The starting design is a 68-residue helical minibinder that lays its N-terminal loop and its first and third helices against hydroxyacylglutathione hydrolase from Pseudomonadota.

Target sequence, possibly one domain of the enzyme: MIVEQIWTANNWRNFNYLVVCPETGEALAIDPLDHVKCLKKAQDNGWEITQILNTHEHGDHTGGNSAMMEATGAQLLAHENAKDRIPDIDVGLVAGDRIAVGRSVELEALDTPGHTMSHVCLLSHGETPALFCGDTLFNAGAGNCHNGGHPAELYETFATQLAKLPDQTRVYPGHDYWKNNLGNFR

Starting binder sequence: QQVYILQEVKLRALLEMFRDVEEDADDEEFEEFLEALEEADDENDGDDPPIFEILLAAMEKLLKKHFQ

Predicted structure:
Amino acid sequence: MIVEQIWTANNWRNFNYLVVCPETGEALAIDPLDHVKCLKKAQDNGWEITQILNTHEHGDHTGGNSAMMEATGAQLLAHENAKDRIPDIDVGLVAGDRIAVGRSVELEALDTPGHTMSHVCLLSHGETPALFCGDTLFNAGAGNCHNGGHPAELYETFATQLAKLPDQTRVYPGHDYWKNNLGNFR
Amino acid sequence: QQVYILQEVKLRALLEMFRDVEEDADDEEFEEFLEALEEADDENDGDDPPIFEILLAAMEKLLKKHFQ
């Protein structure tokens, strides 16, 4: 499995991701807000973006969807309950759904409410698991719940699902956020 | 690429979830949480449960107080 983390350098400090099957060059784009950078990265490596996933419905995750779909014809995947907030969903995801990327890559959809109530994480299983966690976990902490979220649901998601993953799990967040102990990162 | 290890971020994630709840709670509730944490650690003399599990239990108590 190839993971390409794309730094958008925007005001919200988004990461976009390409998850690629190394055998076929087929790619899943995760929250590809910066469609120009995502398309260029795929083109430079000979990868074909066949699927788009949104982790949740916020505009800084969904804002590249139209341009990405127009350029690639890729399927759009998101939480099944996001249909009223994310236009043109082709596949509504539920907990435990498996997403194939090419021949050798498979991801599990986790239903992960908290930051928003229609939030999905993607889990790659194996000896070194990978978690594409959108805005549930960051380097410096957890996503806030001020815009369509619930703190108790985020705690429940964390306590019952994310905290139970193997400790060596690699975490791929939606933003480059960190805090120092003095609280100056915001 | 910035890749984080779950073991390294779990504690910070839990503390940040607490800070988000604490913005709606008073400072006394936060100080009580810290005191309960220190008491729980002291009471586990001879058996050392992971500090993370102690924090998780304390956070559950705080959320019940704040959102009841």

All structures and outcomes here reflect a computed picture of the interface, not a laboratory measurement. The binder's loop runs along the target strand at Arg170 to Tyr172. Its first helix crosses the target loops around Asp167 and Asn139, and joins the third helix in covering target Tyr155 and Phe158. Each step mutates the running best, initially the starting design.

Step 1 changes binder Arg19 to Gln, at a first-helix position with no stable target contact. The modelled interface is essentially unchanged, and the mutation is not kept. Gln19 also finds no partner, although binder Glu16 now touches target Ala142.

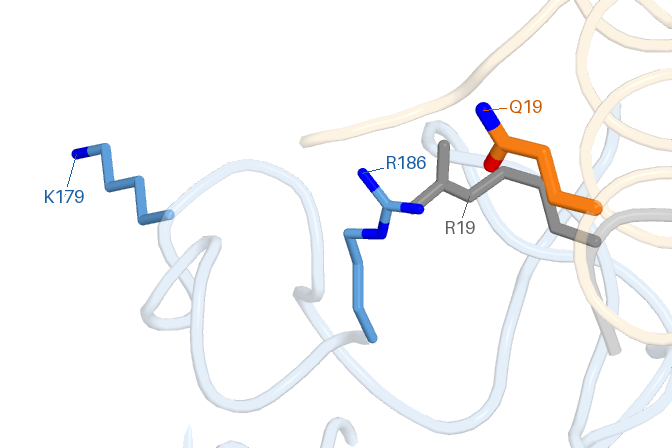
Arg19 to Gln, with the old side chain gray, the new one orange, and target Lys179 and Arg186 blue. Here and below, any dashes link polar atoms that lie close in one sampled model; some don't hold up in repeat predictions, and the text doesn't count them.

Step 2 combines Tyr4 to Asn with Val9 to Arg. Both original residues touch target Asn139, and Tyr4 also meets Pro173 and forms a backbone hydrogen bond with Val171. The result is a predicted loss. The binder cannot be placed reliably, so its contacts offer no explanation, and the pair is dropped.

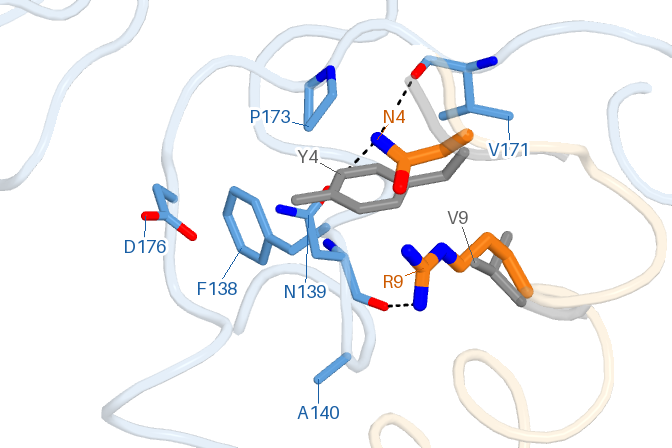
Tyr4 to Asn and Val9 to Arg, near target Asn139, Val171 and Pro173.

Step 3 makes Tyr4 to Asn alone, removing the ring beside target Asn139 and Pro173. The prediction is about level, so Tyr4 stays. Asn4 gives up Pro173 but keeps Asn139 and the backbone bond. This implicates Arg9 in the preceding loss, perhaps because a long, charged side chain fits poorly there.

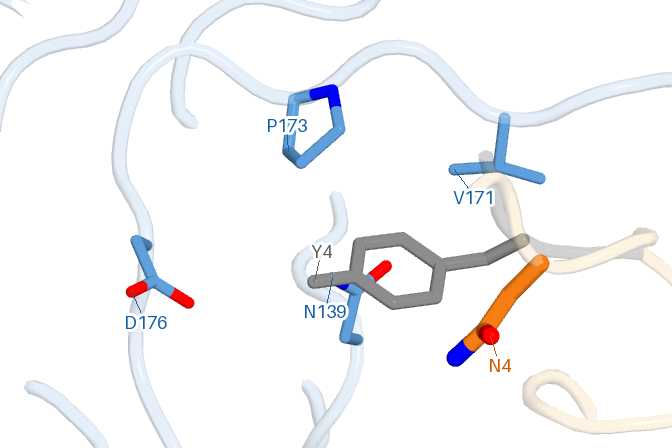
Tyr4 to Asn, beside target Asn139, Val171 and Pro173.

Step 4 changes Arg12 to Asn. The arginine touches target Ala140 and hydrogen-bonds to the backbone of Asn139. Neither a gain nor a loss is predicted, and the running best stands. Asn12 preserves the hydrogen bond without reaching Ala140, which suggests that the latter contact is dispensable.

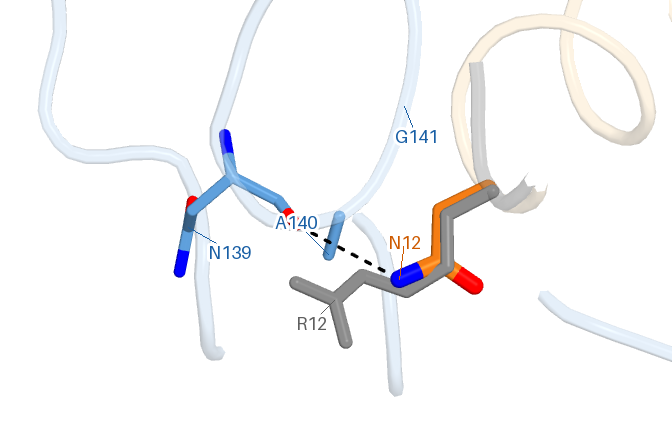
Arg12 to Asn, with target Asn139, Ala140 and Gly141.

Step 5 pairs Leu6 to Phe with Lys10 to Met. Leu6 nestles among target Leu165, Thr169 and Val171, while Lys10 lies against Phe158 and Ala163 and forms a salt bridge with Asp167. The modelled interface deteriorates, and both are discarded. No dependable pose emerges. Crowding by the ring and removal of the charge pair are both plausible causes.

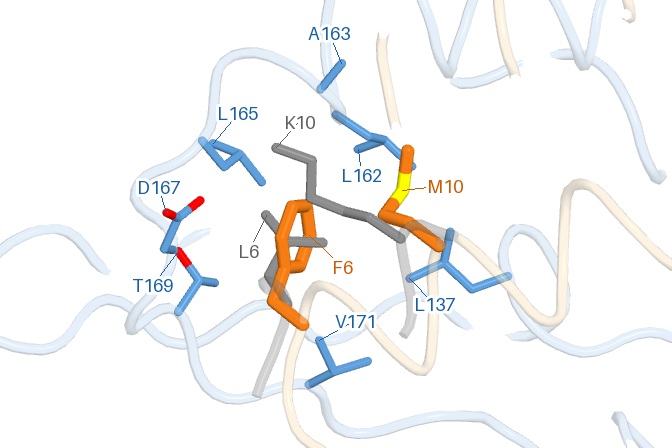
Leu6 to Phe and Lys10 to Met, with target Leu165, Asp167 and Val171.

Step 6 returns to a position without a lasting target contact, changing Arg19 to Met. The modelled interface holds steady, and Arg19 remains. Methionine makes no stable contact either, which probably explains why charged, polar and nonpolar residues fare alike here.

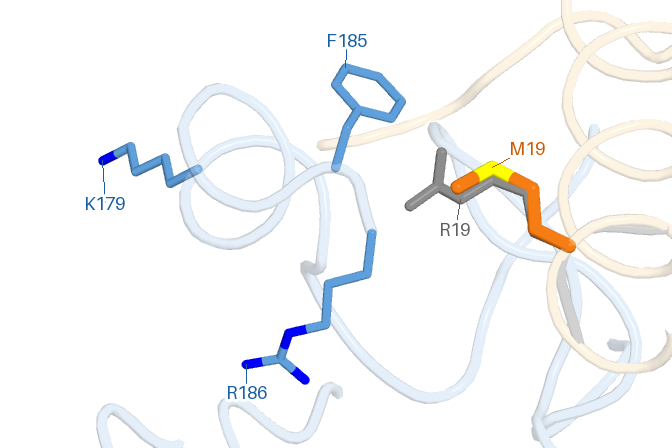
Arg19 to Met, with target Lys179, Phe185 and Arg186.

Step 7 makes Gln1 to Asn and Ala13 to Glu. Gln1 contacts target Val3 and Gln5, and Ala13 sits against target Gly141 and Phe158. A predicted loss follows, and the pair is set aside. The binder's placement becomes uncertain. Burying a carboxylate where a methyl group sat could be costly, but the mutations are not tested separately.

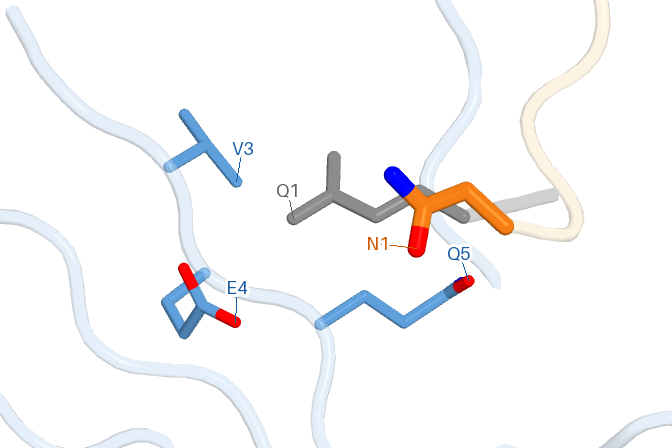
Gln1 to Asn, near target Val3, Glu4 and Gln5.

Step 8 introduces Tyr4 to Arg and Glu16 to Asp. Tyr4 rests on target Asn139 and Pro173, and Glu16 on Gly141. The modelled interface improves, making this the running best. Arg4 keeps Asn139 and the backbone bond to Val171 while trading Pro173 for Trp178. Asp16 adds contact with target Ala142 and a hydrogen bond to its backbone, although binder Gln1 and Gln2 lose their hydrogen bonds. Arginine often lies well against aromatic rings, and the shorter acid may suit this loop, so either could be responsible.

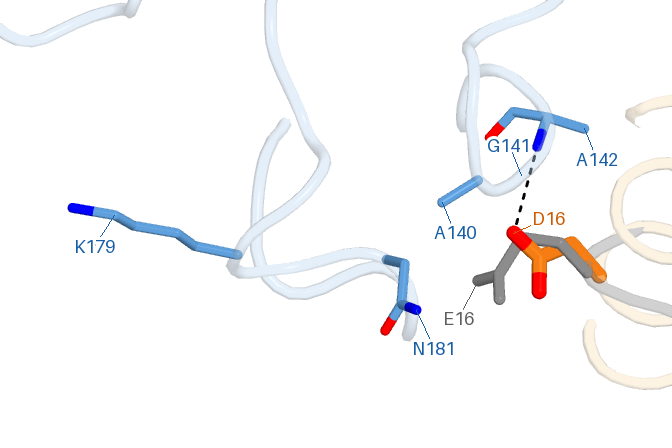
Glu16 to Asp, beside target Ala140, Gly141 and Ala142.

Step 9 changes Val3 to Thr and Leu6 to Ala. Binder Val3 touches target Arg170 and Tyr172, while Leu6 now contacts Leu165, Asp167 and Val171. The predicted loss is large, and neither mutation is retained. With no reliable pose to inspect, a reasonable inference is that the pair removes too much nonpolar surface.

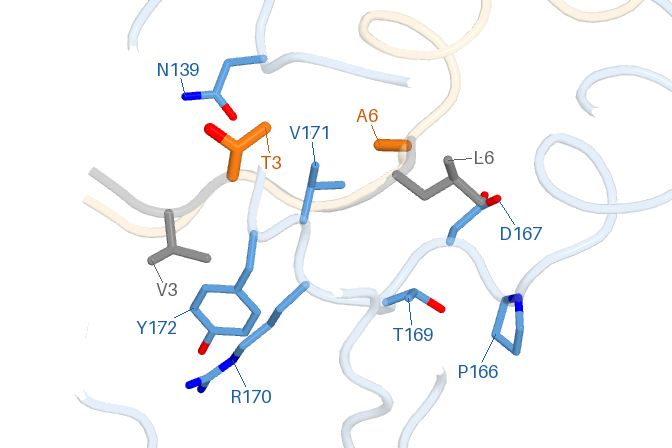
Val3 to Thr and Leu6 to Ala, with target Asp167, Arg170, Val171 and Tyr172.

Step 10 makes two loop mutations, Gln2 to Val and Ile5 to Val. Gln2 only grazes target Asn139 and Trp178, and Ile5 lies on Gln168 and Thr169. Little change is predicted, leaving the running best in place. Val2 meets Trp178 and hydrogen-bonds through its backbone to target Gln5. Val5 keeps both partners, so isoleucine's extra carbon seems unnecessary.

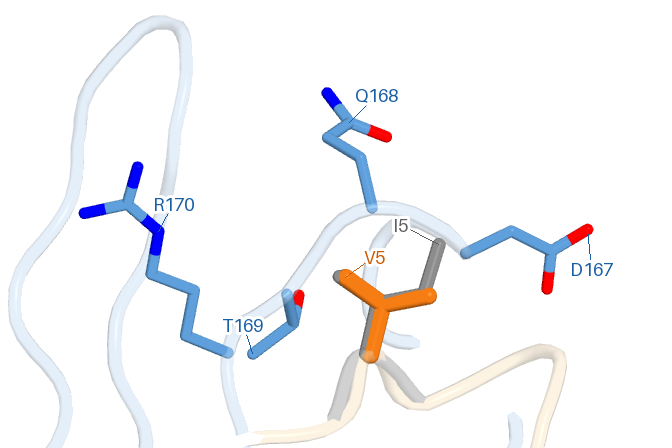
Ile5 to Val, alongside target Gln168 and Thr169.

Step 11 changes Met17 to Ile, where the first helix faces target Leu154, Tyr155 and Phe158. This brings a predicted gain and is carried forward. Ile17 retains those partners and adds Ala142, while binder Asp20 and Val21 come against target Pro151. The branched, less flexible side chain may seat the helix more snugly on this hydrophobic patch.

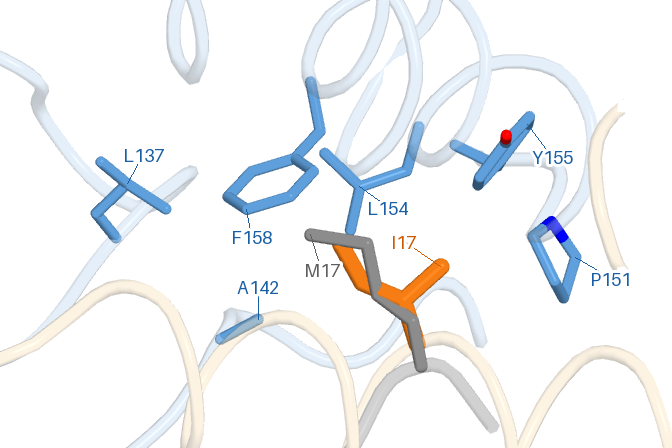
Met17 to Ile, among target Ala142, Leu154, Tyr155 and Phe158.

Step 12 combines Lys10 to Ala with Asp24 to His. Lys10 touches target Phe158 and pairs with Asp167, whereas Asp24 just brushes Pro151. The modelled interface deteriorates sharply, and the variant is dropped. It has no well-defined pose. As in step 5, removing the salt bridge is a likely cause, though neither step isolates it.

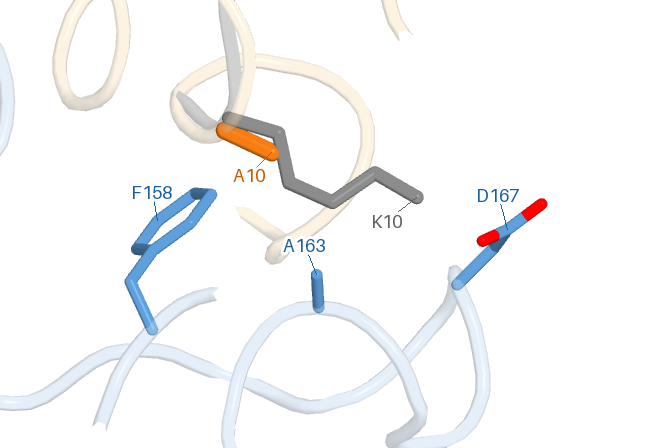
Lys10 to Ala, with target Phe158, Ala163 and Asp167.

Step 13 changes Gln1 to Ser, at a terminus that by now lacks a persistent target contact. The predicted outcome is neutral, and Gln1 stays. Serine is equally unattached, suggesting that this position contributes little.

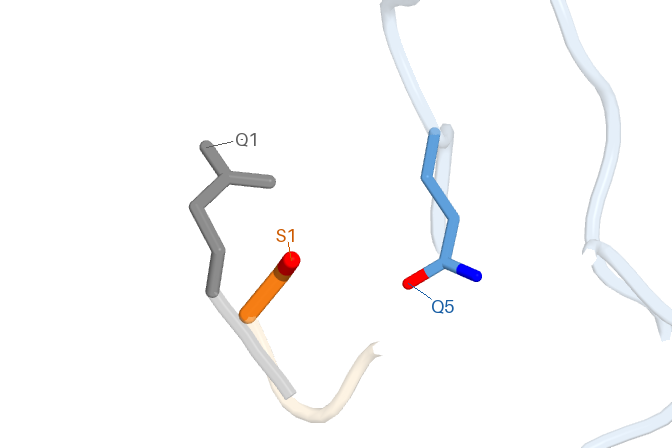
Gln1 to Ser, near target Gln5.

Step 14 makes Leu6 to Asp and Asp20 to Glu. Leu6 touches target Leu165 and Asp167 and forms backbone bonds with Asp167 and Thr169. Asp20 touches Pro151 and forms a salt bridge with Arg186. The pair gives a predicted loss and is not kept. Asp6 scarcely reaches Asp167, binder Val3 loses its strand contacts, and Arg4 loses its backbone bond. Glu20 exchanges the salt bridge for contacts with target Asn144 and Cys145. A charge at the leucine's site may unseat the adjoining loop, although the lost salt bridge could also matter.

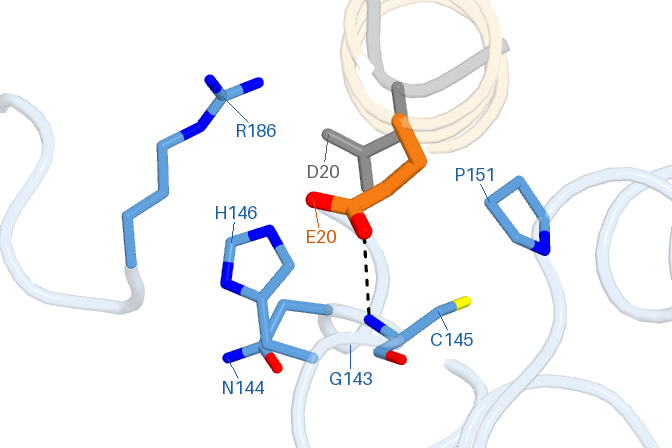
Asp20 to Glu, with target Asn144, Cys145, Pro151 and Arg186.

Step 15 alters the third helix with Met59 to Ser and Glu60 to Ser. Met59 leans on target Tyr155, to which the backbone of Glu60 hydrogen-bonds. The modelled interface improves greatly, and both mutations join the running best. Ser59 touches Tyr155 and adds a hydrogen bond to it, while Ser60 keeps the backbone bond. Binder Leu56 leaves Tyr155, but Ala13 and Phe52 regain contact with target Phe158 and Ala163, respectively. Smaller side chains may let both helices settle around the tyrosine, though each serine's share is unknown.

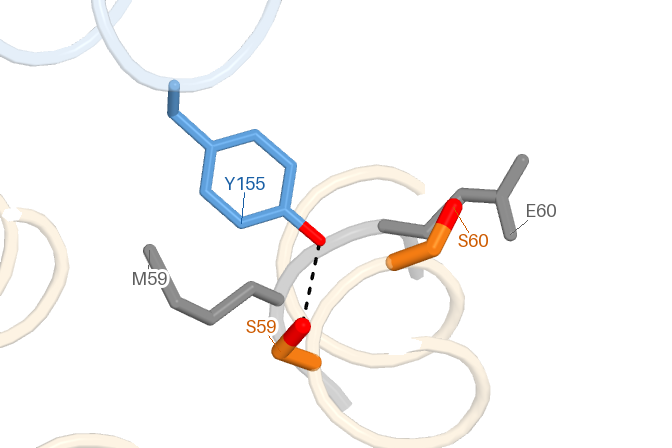
Met59 to Ser and Glu60 to Ser, around target Tyr155.

Step 16 pairs Ile5 to Pro with Val9 to Ile. Ile5 contacts target Gln168 and Thr169, and Val9 contacts Asn139. The prediction hardly shifts, so neither is adopted. Pro5 keeps only Gln168, while Ile9 adds Val171, and these small changes may offset each other.

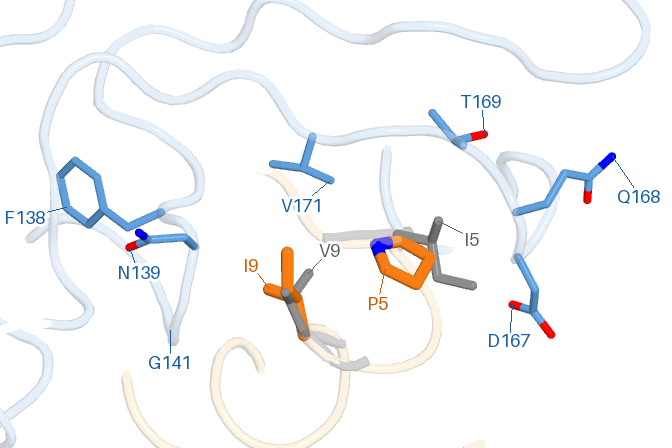
Ile5 to Pro and Val9 to Ile, with target Asn139, Gln168, Thr169 and Val171.

Step 17 combines Ile5 to Pro, again beside target Gln168 and Thr169, with Asp42 to Arg, at a second-helix position without stable target contact. A large loss is predicted, and the running best is retained. Pro5 again touches only Gln168, and Arg42 finds no partner. Binder Leu6 loses its packing against target Asp167, and Leu56 against Phe158, but these shifts hardly explain so large an effect. Since proline is tolerated in step 16, Arg42 may disturb the binder itself, or proline may need Ile9 alongside it.

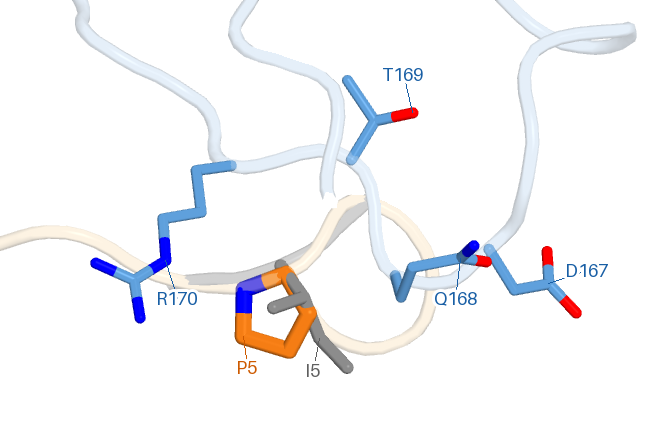
Ile5 to Pro, beside target Gln168 and Thr169.

The best design overall comes from step 15 and represents a large predicted gain over the start. It carries Tyr4 to Arg, Glu16 to Asp, Met17 to Ile, Met59 to Ser and Glu60 to Ser, and its interface is modelled with confidence.

Final binder sequence: QQVRILQEVKLRALLDIFRDVEEDADDEEFEEFLEALEEADDENDGDDPPIFEILLAASSKLLKKHFQ

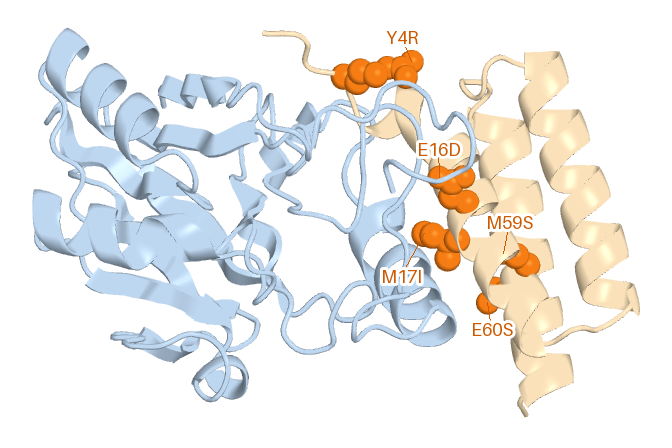
The final complex, with the target pale blue, the binder pale orange, and side chains that differ from the start as orange spheres.

Against this target, the predictions favor a binder loop whose backbone pairs with target Val171, supported by nonpolar Val3 and a medium-sized aliphatic Leu6. Along the first helix, they favor a positive Lys10 opposite target Asp167, a small Ala13, and hydrophobic Leu14 and Ile17 against Tyr155 and Phe158. Ile17 is the only gain traced to a single mutation. Short acids at binder positions 16 and 20 meet target Arg186, with Asp16 favored together with Arg4 beside target Trp178. On the third helix, the preferred arrangement has Phe52 and Leu56 covering target Phe158 and small, polar serines at 59 and 60 beside Tyr155.

Binder positions 1 and 19 appear tolerant. On the less certain evidence of paired mutations, the predictions disfavor shrinking, enlarging or charging Leu6, removing the charge of Lys10, placing charged residues at positions 9 or 13, and combining Pro5 with Arg42.